Researcher: The target is a DUF4232 domain-containing protein from an unclassified Streptomyces.

Target sequence: MNRPINHLLLTLKNTGSGLCDAYYAPHLGFDGAQSVFPILEDSKPQAVVTLAPGEQAYAGIGLSGEPGQGKLYKSKNLSVFFAKKNGSTYDTPAKLKLPAETHWDDNGFVTYWQSDRANALMY

Starting binder: SRRVERLEFTLTNLDTGEATRARQLIIKRTENGLEKDGVFSLPDGEEPSEEALAAAAAAEAEEEEN

This is the structural model for those sequences.
């Protein structure tokens, strides 16, 4: 395993009664950041992830690169902006508390939504 | 027509297993071929407002009727 140890997994569960499409990638805004995390275009699935009730999609979040690089930031909250079919996001984010001592740097990234948990964690 | 999507986001630290959650309700409408949506976010442990619940229930009733 050659990935950075500081990964988070974002899981989306469809708790409704109809189908839900997980378009593209979640847009992540860490509090204190100037911009959302870059999306790994190489993680794009061949087809949009469609979730029946109870099904889940996964996005991998890389927080930092190699030790000793650049400035580390700390954040307490993460905003997740869910994408629409047209490529934009809803304006109201899902707000999640980050685990204690969550640090990230300018090498952070997020994957596209994946239907397979392992695919979200390959990056 | 109206549709309600209910989403639960779980953020997990894979090293510790610590997890936090948030929920969203997305109420989708299509008018004149355009999608119009209302979105309500619920931090972990919070209840949706009465307005959000009423909007979701109204949208679900309309969807079922169609």
């Amino acid at each position: 395993m050659n990935r950075p140890i500081n990964h988070l997994l974002l899981t989306l569960k469809n708790t409704g009664s109809g189908l839900c499409d997980a378009y593209y990638a979640p847009h992540l805004g860490f509090d204190g950041a100037q911009s959302v995390f870059p999306i790994l275009e190489d993680s794009k699935p061949q087809a949009v992830v469609t979730l029946a009730p109870g099904e889940q999609a996964y996005a991998g979040i890389g927080l930092s690169g190699e030790p000793g690089q650049g400035k580390l930031y700390k954040s307490k909250n993460l905003s997740v902006f869910f994408a629409k079919k047209n490529g934009s996001t809803y304006d109201t984010p899902a707000k999640l508390k980050l685990p204690a001592e969550t640090h990230w740097d300018d090498n952070g990234f997020v994957t596209y939504w994946q239907s397979d948990r392992a695919n979200a964690l390959m990056y | 027509s109206r549709r309600v999507e209910r989403l639960e986001f779980t953020l997990t630290n894979l090293d510790t297993g610590e997890a936090t959650r948030a929920r969203q309700l997305i109420i989708k409408r299509t008018e004149n071929g355009l999608e119009k949506d209302g979105v309500f976010s619920l931090p972990d442990g919070e209840e949706p407002s009465e307005e959000a619940l009423a909007a979701a229930a109204a949208a679900e009733a309309e969807e079922e009727e169609n």

Modeller: All structures and binding changes here are computed rather than measured, and come from a model's assessment of each variant's interface.

Researcher: What does L14T do in the binder?

Modeller: Predicted affinity is about the same. From its loop, Leu14 touches the target's Leu9 and Leu121. The smaller threonine reaches only Leu9, so the Leu121 contact seems dispensable. The starting design remains the running best.

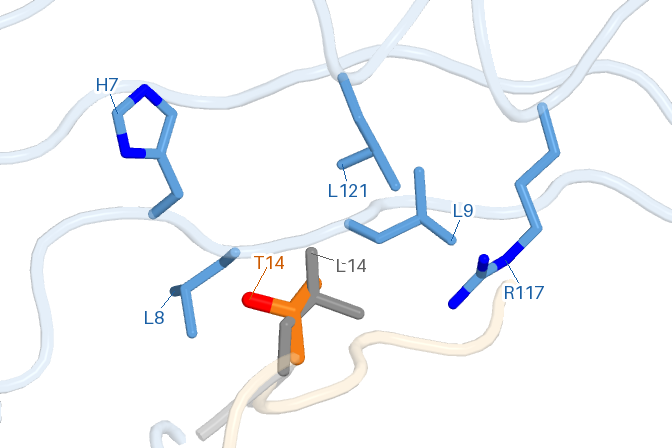
L14T near target Leu9 and Leu121, with the old side chain gray, the new one orange and target residues blue. These views use one predicted model apiece and draw its polar contacts as dashes; a bond that most other predictions lack is treated as absent in the text.

Researcher: And L7Q, in the binder's first strand?

Modeller: The predicted effect is neutral. Glutamine meets the target's Leu12, Cys20 and Phe82 just as leucine does, although binder Gln24 loses a hydrogen bond to the backbone of target Thr92. Leucine stays.

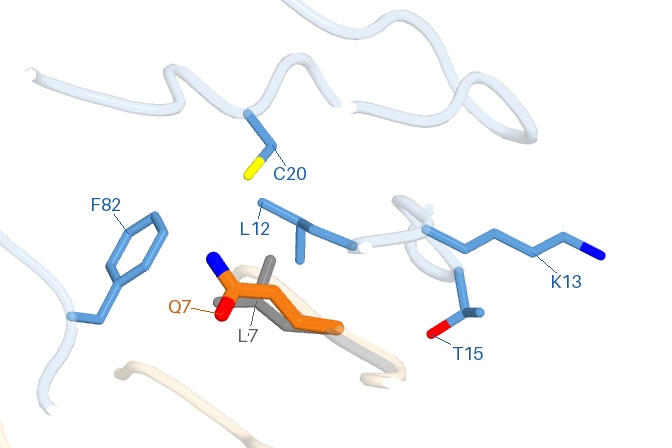
L7Q beside target Leu12, Cys20 and Phe82.

Researcher: What about T12W, further along that strand?

Modeller: It is predicted to bind about as well. Both residues form a backbone hydrogen bond with target Leu9. Tryptophan also rests against Leu9 and Thr11 and hydrogen-bonds to the latter, but these additions bring no evident benefit, so it is not kept.

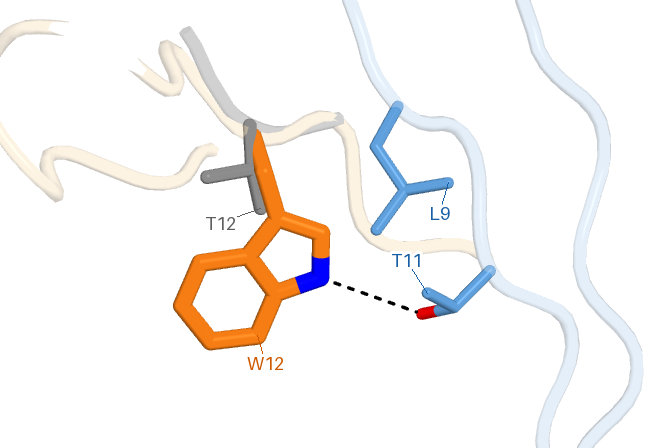
T12W with target Leu9 and Thr11.

Researcher: How does R6T fare?

Modeller: Predicted binding is essentially unchanged. Arg6, in the first strand, pairs its backbone with target Thr15 and Gly16. Threonine preserves those hydrogen bonds while losing the packing against Gly16, which suggests the main chain matters most here. The running best is still the starting design.

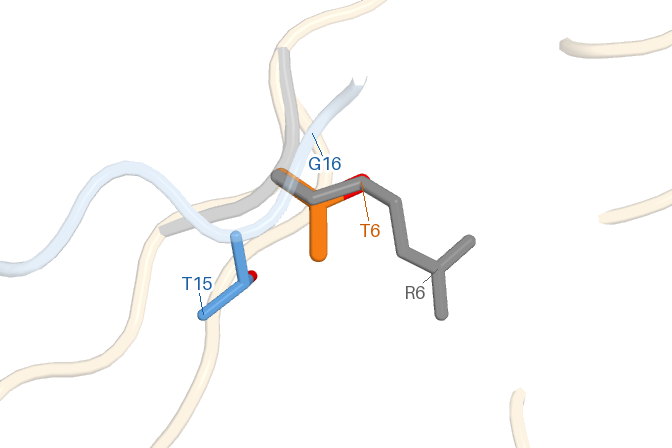
R6T next to target Thr15 and Gly16.

Researcher: What happens with P43K, in a binder loop?

Modeller: Predicted affinity increases, and this becomes the running best. Neither proline nor lysine makes lasting contact with the target. Elsewhere, binder Leu14 trades target Leu121 for His7, binder Leu7 leaves target Cys20, and binder Gln24 gains a hydrogen bond to the backbone of target Pro93. Similar shifts accompany R6T without a gain, so the contacts don't explain this result. Replacing the rigid proline may let the loop settle differently.

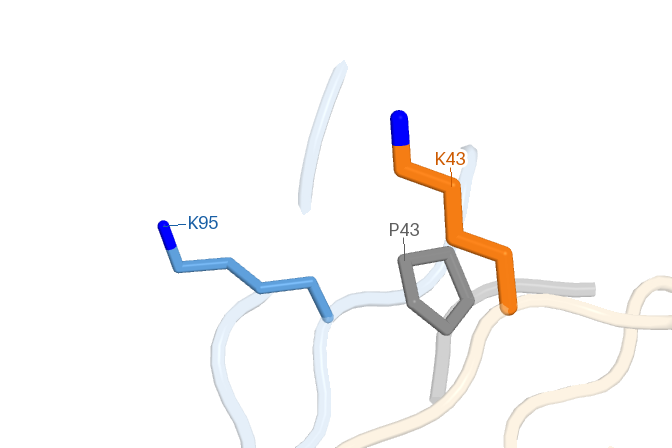
P43K, shown with target Lys95.

Researcher: With Lys43 in place, what does R6K do?

Modeller: The predicted effect is negligible. Lysine retains arginine's positive charge and the backbone bonds to target Thr15 and Gly16. It adds some packing against Thr15, but is not carried forward.

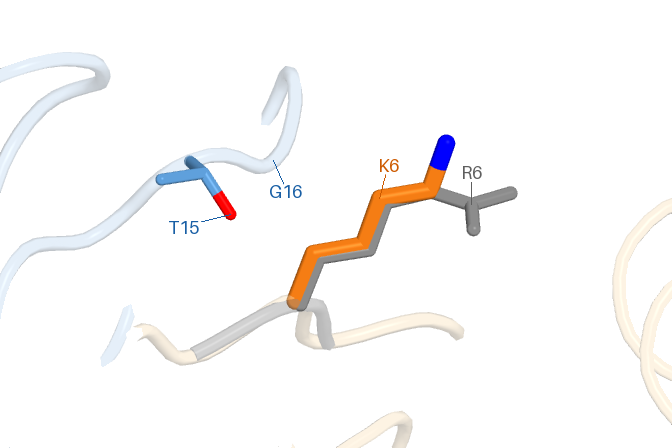
R6K alongside target Thr15 and Gly16.

Researcher: And I26L, in the second strand?

Modeller: It is predicted to bind worse, so isoleucine stays. Both side chains lie against the target's aromatic Phe82 and Tyr90, so no lost partner accounts for the drop. Isoleucine branches closer to the backbone, which generally suits strands, and its shape may fit these rings better.

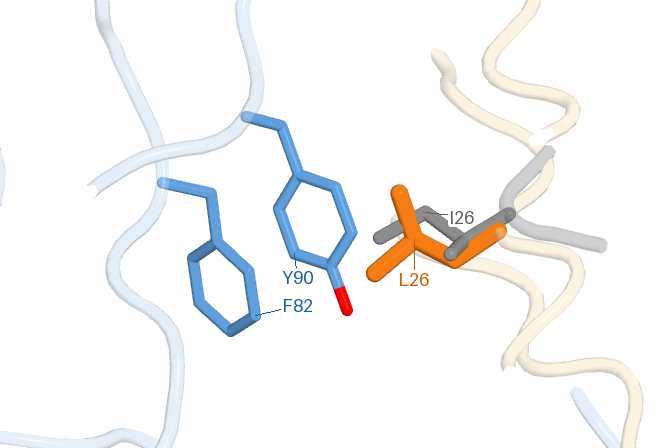
I26L with target Phe82 and Tyr90.

Researcher: What about R6H?

Modeller: Predicted affinity holds steady. Histidine makes the same backbone bonds to target Thr15 and Gly16 and touches both residues. Binder Asn13 also picks up target Ile5, but the running best is unchanged.

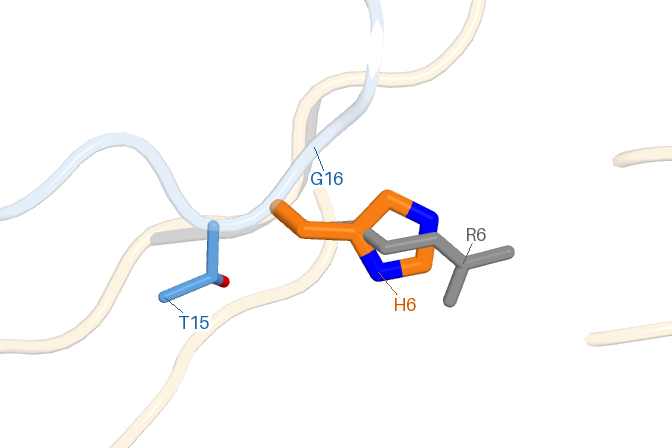
R6H near target Thr15 and Gly16.

Researcher: How does F9L, in the middle of the first strand, turn out?

Modeller: It is predicted to impair binding severely. Phe9 sits in a hydrophobic patch formed by target Leu10, Leu12, Val80, Phe82, Ala94, Leu96 and Trp113. Leucine no longer reaches Ala94 or Trp113, and binder Gln24 loses its hydrogen bonds to the target backbone. Being nonpolar is apparently not enough: the site seems to need the ring's size and flat shape. Phe9 is retained.

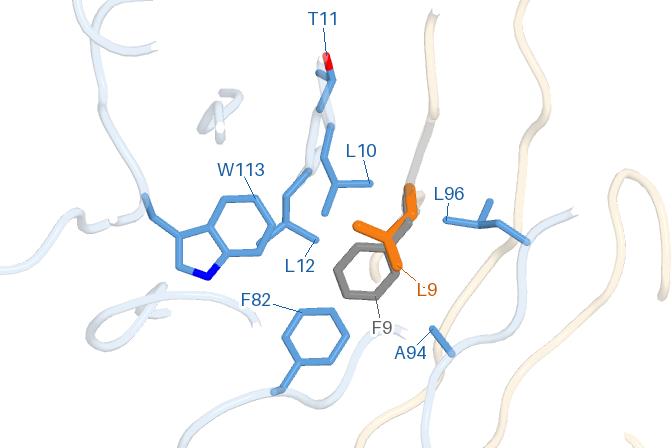
F9L among target Leu10, Leu12, Phe82, Ala94, Leu96 and Trp113.

Researcher: What does L7K do?

Modeller: There is little change in predicted binding, and leucine stays. Lysine keeps the contacts with target Leu12 and Phe82. Like glutamine, it can probably lay its carbon chain against them while pointing its polar tip toward water.

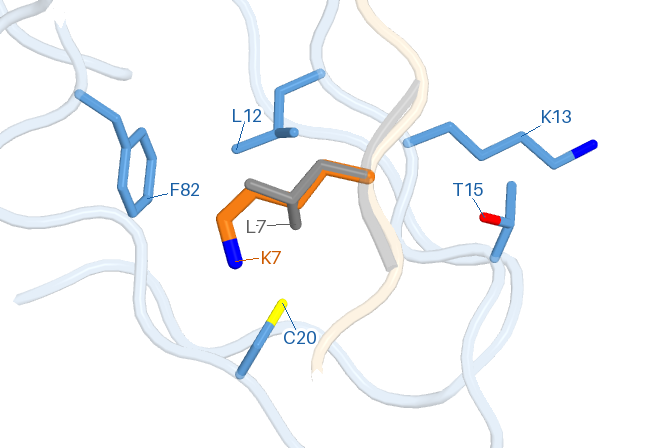
L7K beside target Leu12 and Phe82.

Researcher: And L11P, in the same strand?

Modeller: The predicted effect is strongly negative, so it is dropped. Leu11 nestles among the target's Leu8, Leu10, Leu78, Leu96 and Leu98. With proline, the model cannot place the binder reliably, so there are no new contacts to interpret. Proline lacks a backbone NH and restricts the chain, so it could distort the strand as well as vacate the leucine cluster. This design cannot separate those effects.

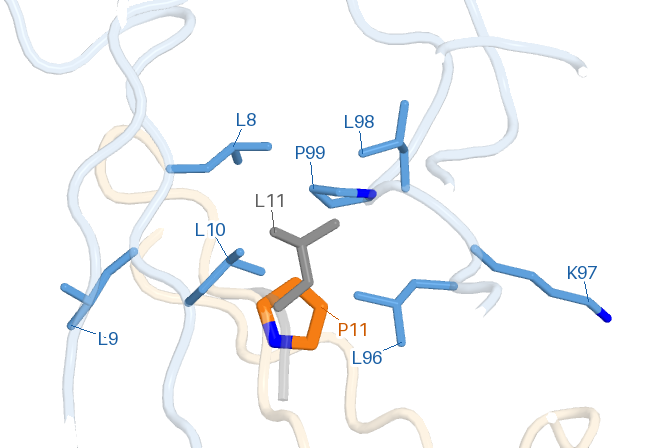
L11P with target Leu8, Leu10, Leu96 and Leu98.

Researcher: What happens with Q24L, in the second strand?

Modeller: It is predicted to bind better, and joins P43K in the running best. Gln24 touches target Ala94 and hydrogen-bonds to the backbone of Thr92 and Pro93. Leucine gives up those bonds but still covers Ala94. That residue belongs to the hydrophobic patch around binder Phe9, so a nonpolar neighbour may suit it better than an amide, which is costly to take out of water.

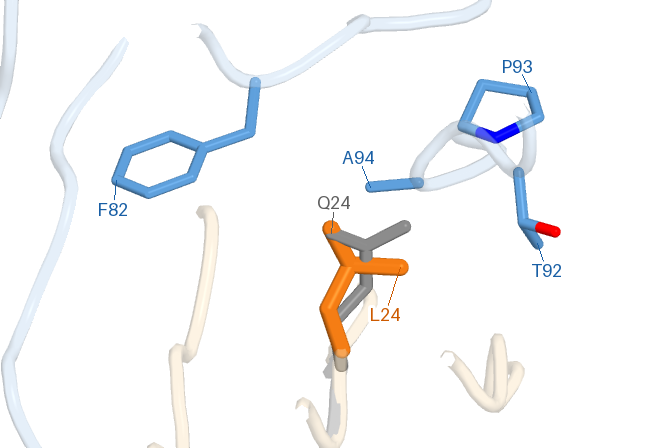
Q24L near target Thr92, Pro93 and Ala94.

Researcher: On that background, how does T20R fare?

Modeller: Predicted affinity barely moves. Thr20, also in the second strand, touches target Lys97 and hydrogen-bonds to its backbone. Arginine does both and adds a bond to the backbone of Leu98, while binder Leu11 loses contact with target Leu10. With no net advantage, threonine stays.

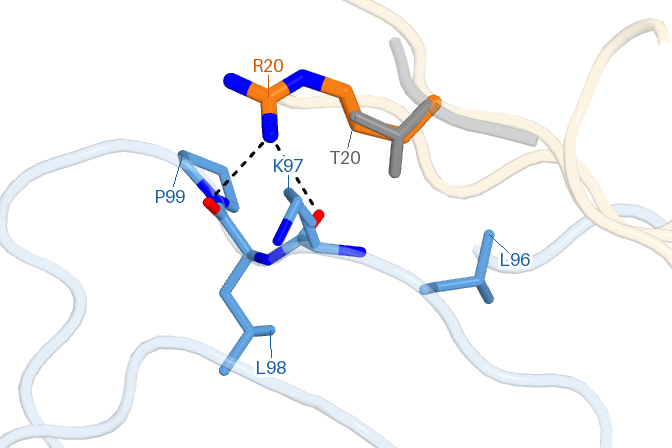
T20R beside target Lys97 and Leu98.

Researcher: What about V39W, in the third strand?

Modeller: Predicted affinity decreases sharply, and valine is kept. Both residues contact target Tyr90 and Thr92, and tryptophan even adds a hydrogen bond to Thr92, so the contacts alone don't explain the fall. The large ring may be hard to accommodate against this target loop, and valine is also a good strand former.

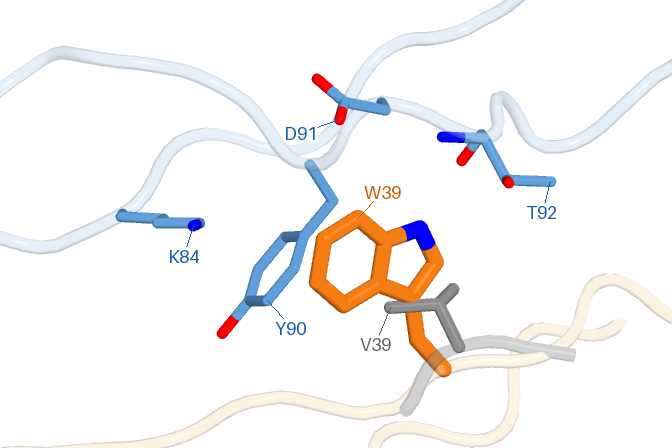
V39W with target Tyr90 and Thr92.

Researcher: And L24A?

Modeller: It is predicted to bind much worse. Leucine covers target Ala94, whereas alanine only grazes it, and a new contact between binder Ser41 and Ala94 evidently doesn't compensate. Taken with the glutamine result, this suggests the position needs both nonpolar character and enough reach. Leu24 remains.

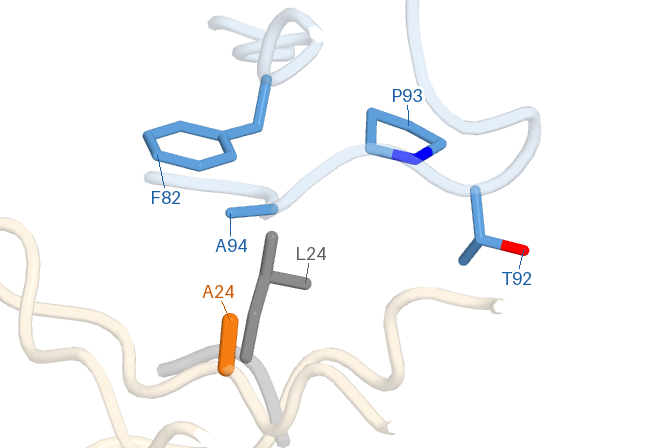
L24A near target Phe82, Pro93 and Ala94.

Researcher: What does R6L do?

Modeller: The predicted effect is neutral, and arginine stays. Leucine loses the packing against target Gly16 but keeps the backbone bonds to Thr15 and Gly16. Threonine, lysine and histidine preserve them too, which probably explains this position's tolerance.

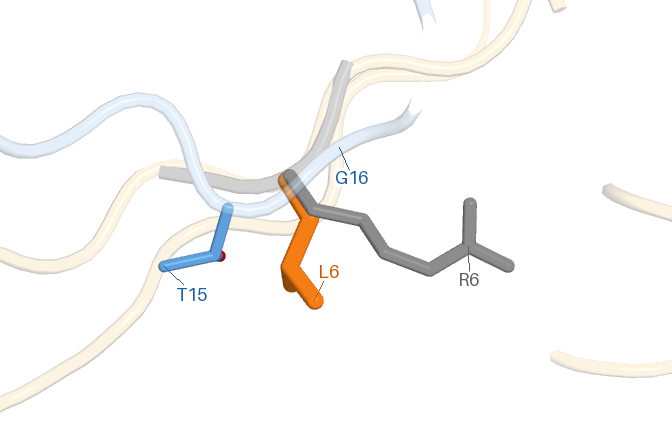
R6L next to target Thr15 and Gly16.

Researcher: Which design is best overall?

Modeller: The one carrying Q24L+P43K. It is predicted to bind far better than the starting design, and its interface is modelled with confidence.

Final binder: SRRVERLEFTLTNLDTGEATRARLLIIKRTENGLEKDGVFSLKDGEEPSEEALAAAAAAEAEEEEN

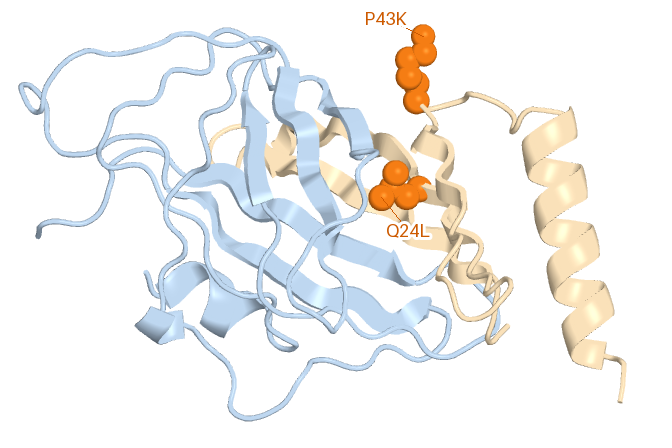
The final complex, with the target pale blue, the binder pale orange and the side chains changed by Q24L+P43K as orange spheres.

Researcher: So what does this target want from a binder?

Modeller: The predictions favor a strand whose backbone pairs with the target through binder positions 6, 8, 10 and 12, running from target Gly16 back to Leu9. Between those positions, they favor an aromatic Phe9 reaching target Ala94 and Trp113, and Leu11 in the target's leucine cluster.

On the neighbouring strands, they favor compact hydrophobic side chains: Leu24 over target Ala94, Ile26 against target Phe82 and Tyr90, and Val39 against target Tyr90 and Thr92. Lysine is preferred to proline at binder position 43, for unclear reasons. Binder positions 6, 7, 12, 14 and 20 tolerate the substitutions tried, and extra side-chain hydrogen bonds bring no predicted gain by themselves.

The changes the predictions advise against are proline at 11, smaller side chains at 9 or 24, leucine at 26 and a bulky tryptophan at 39.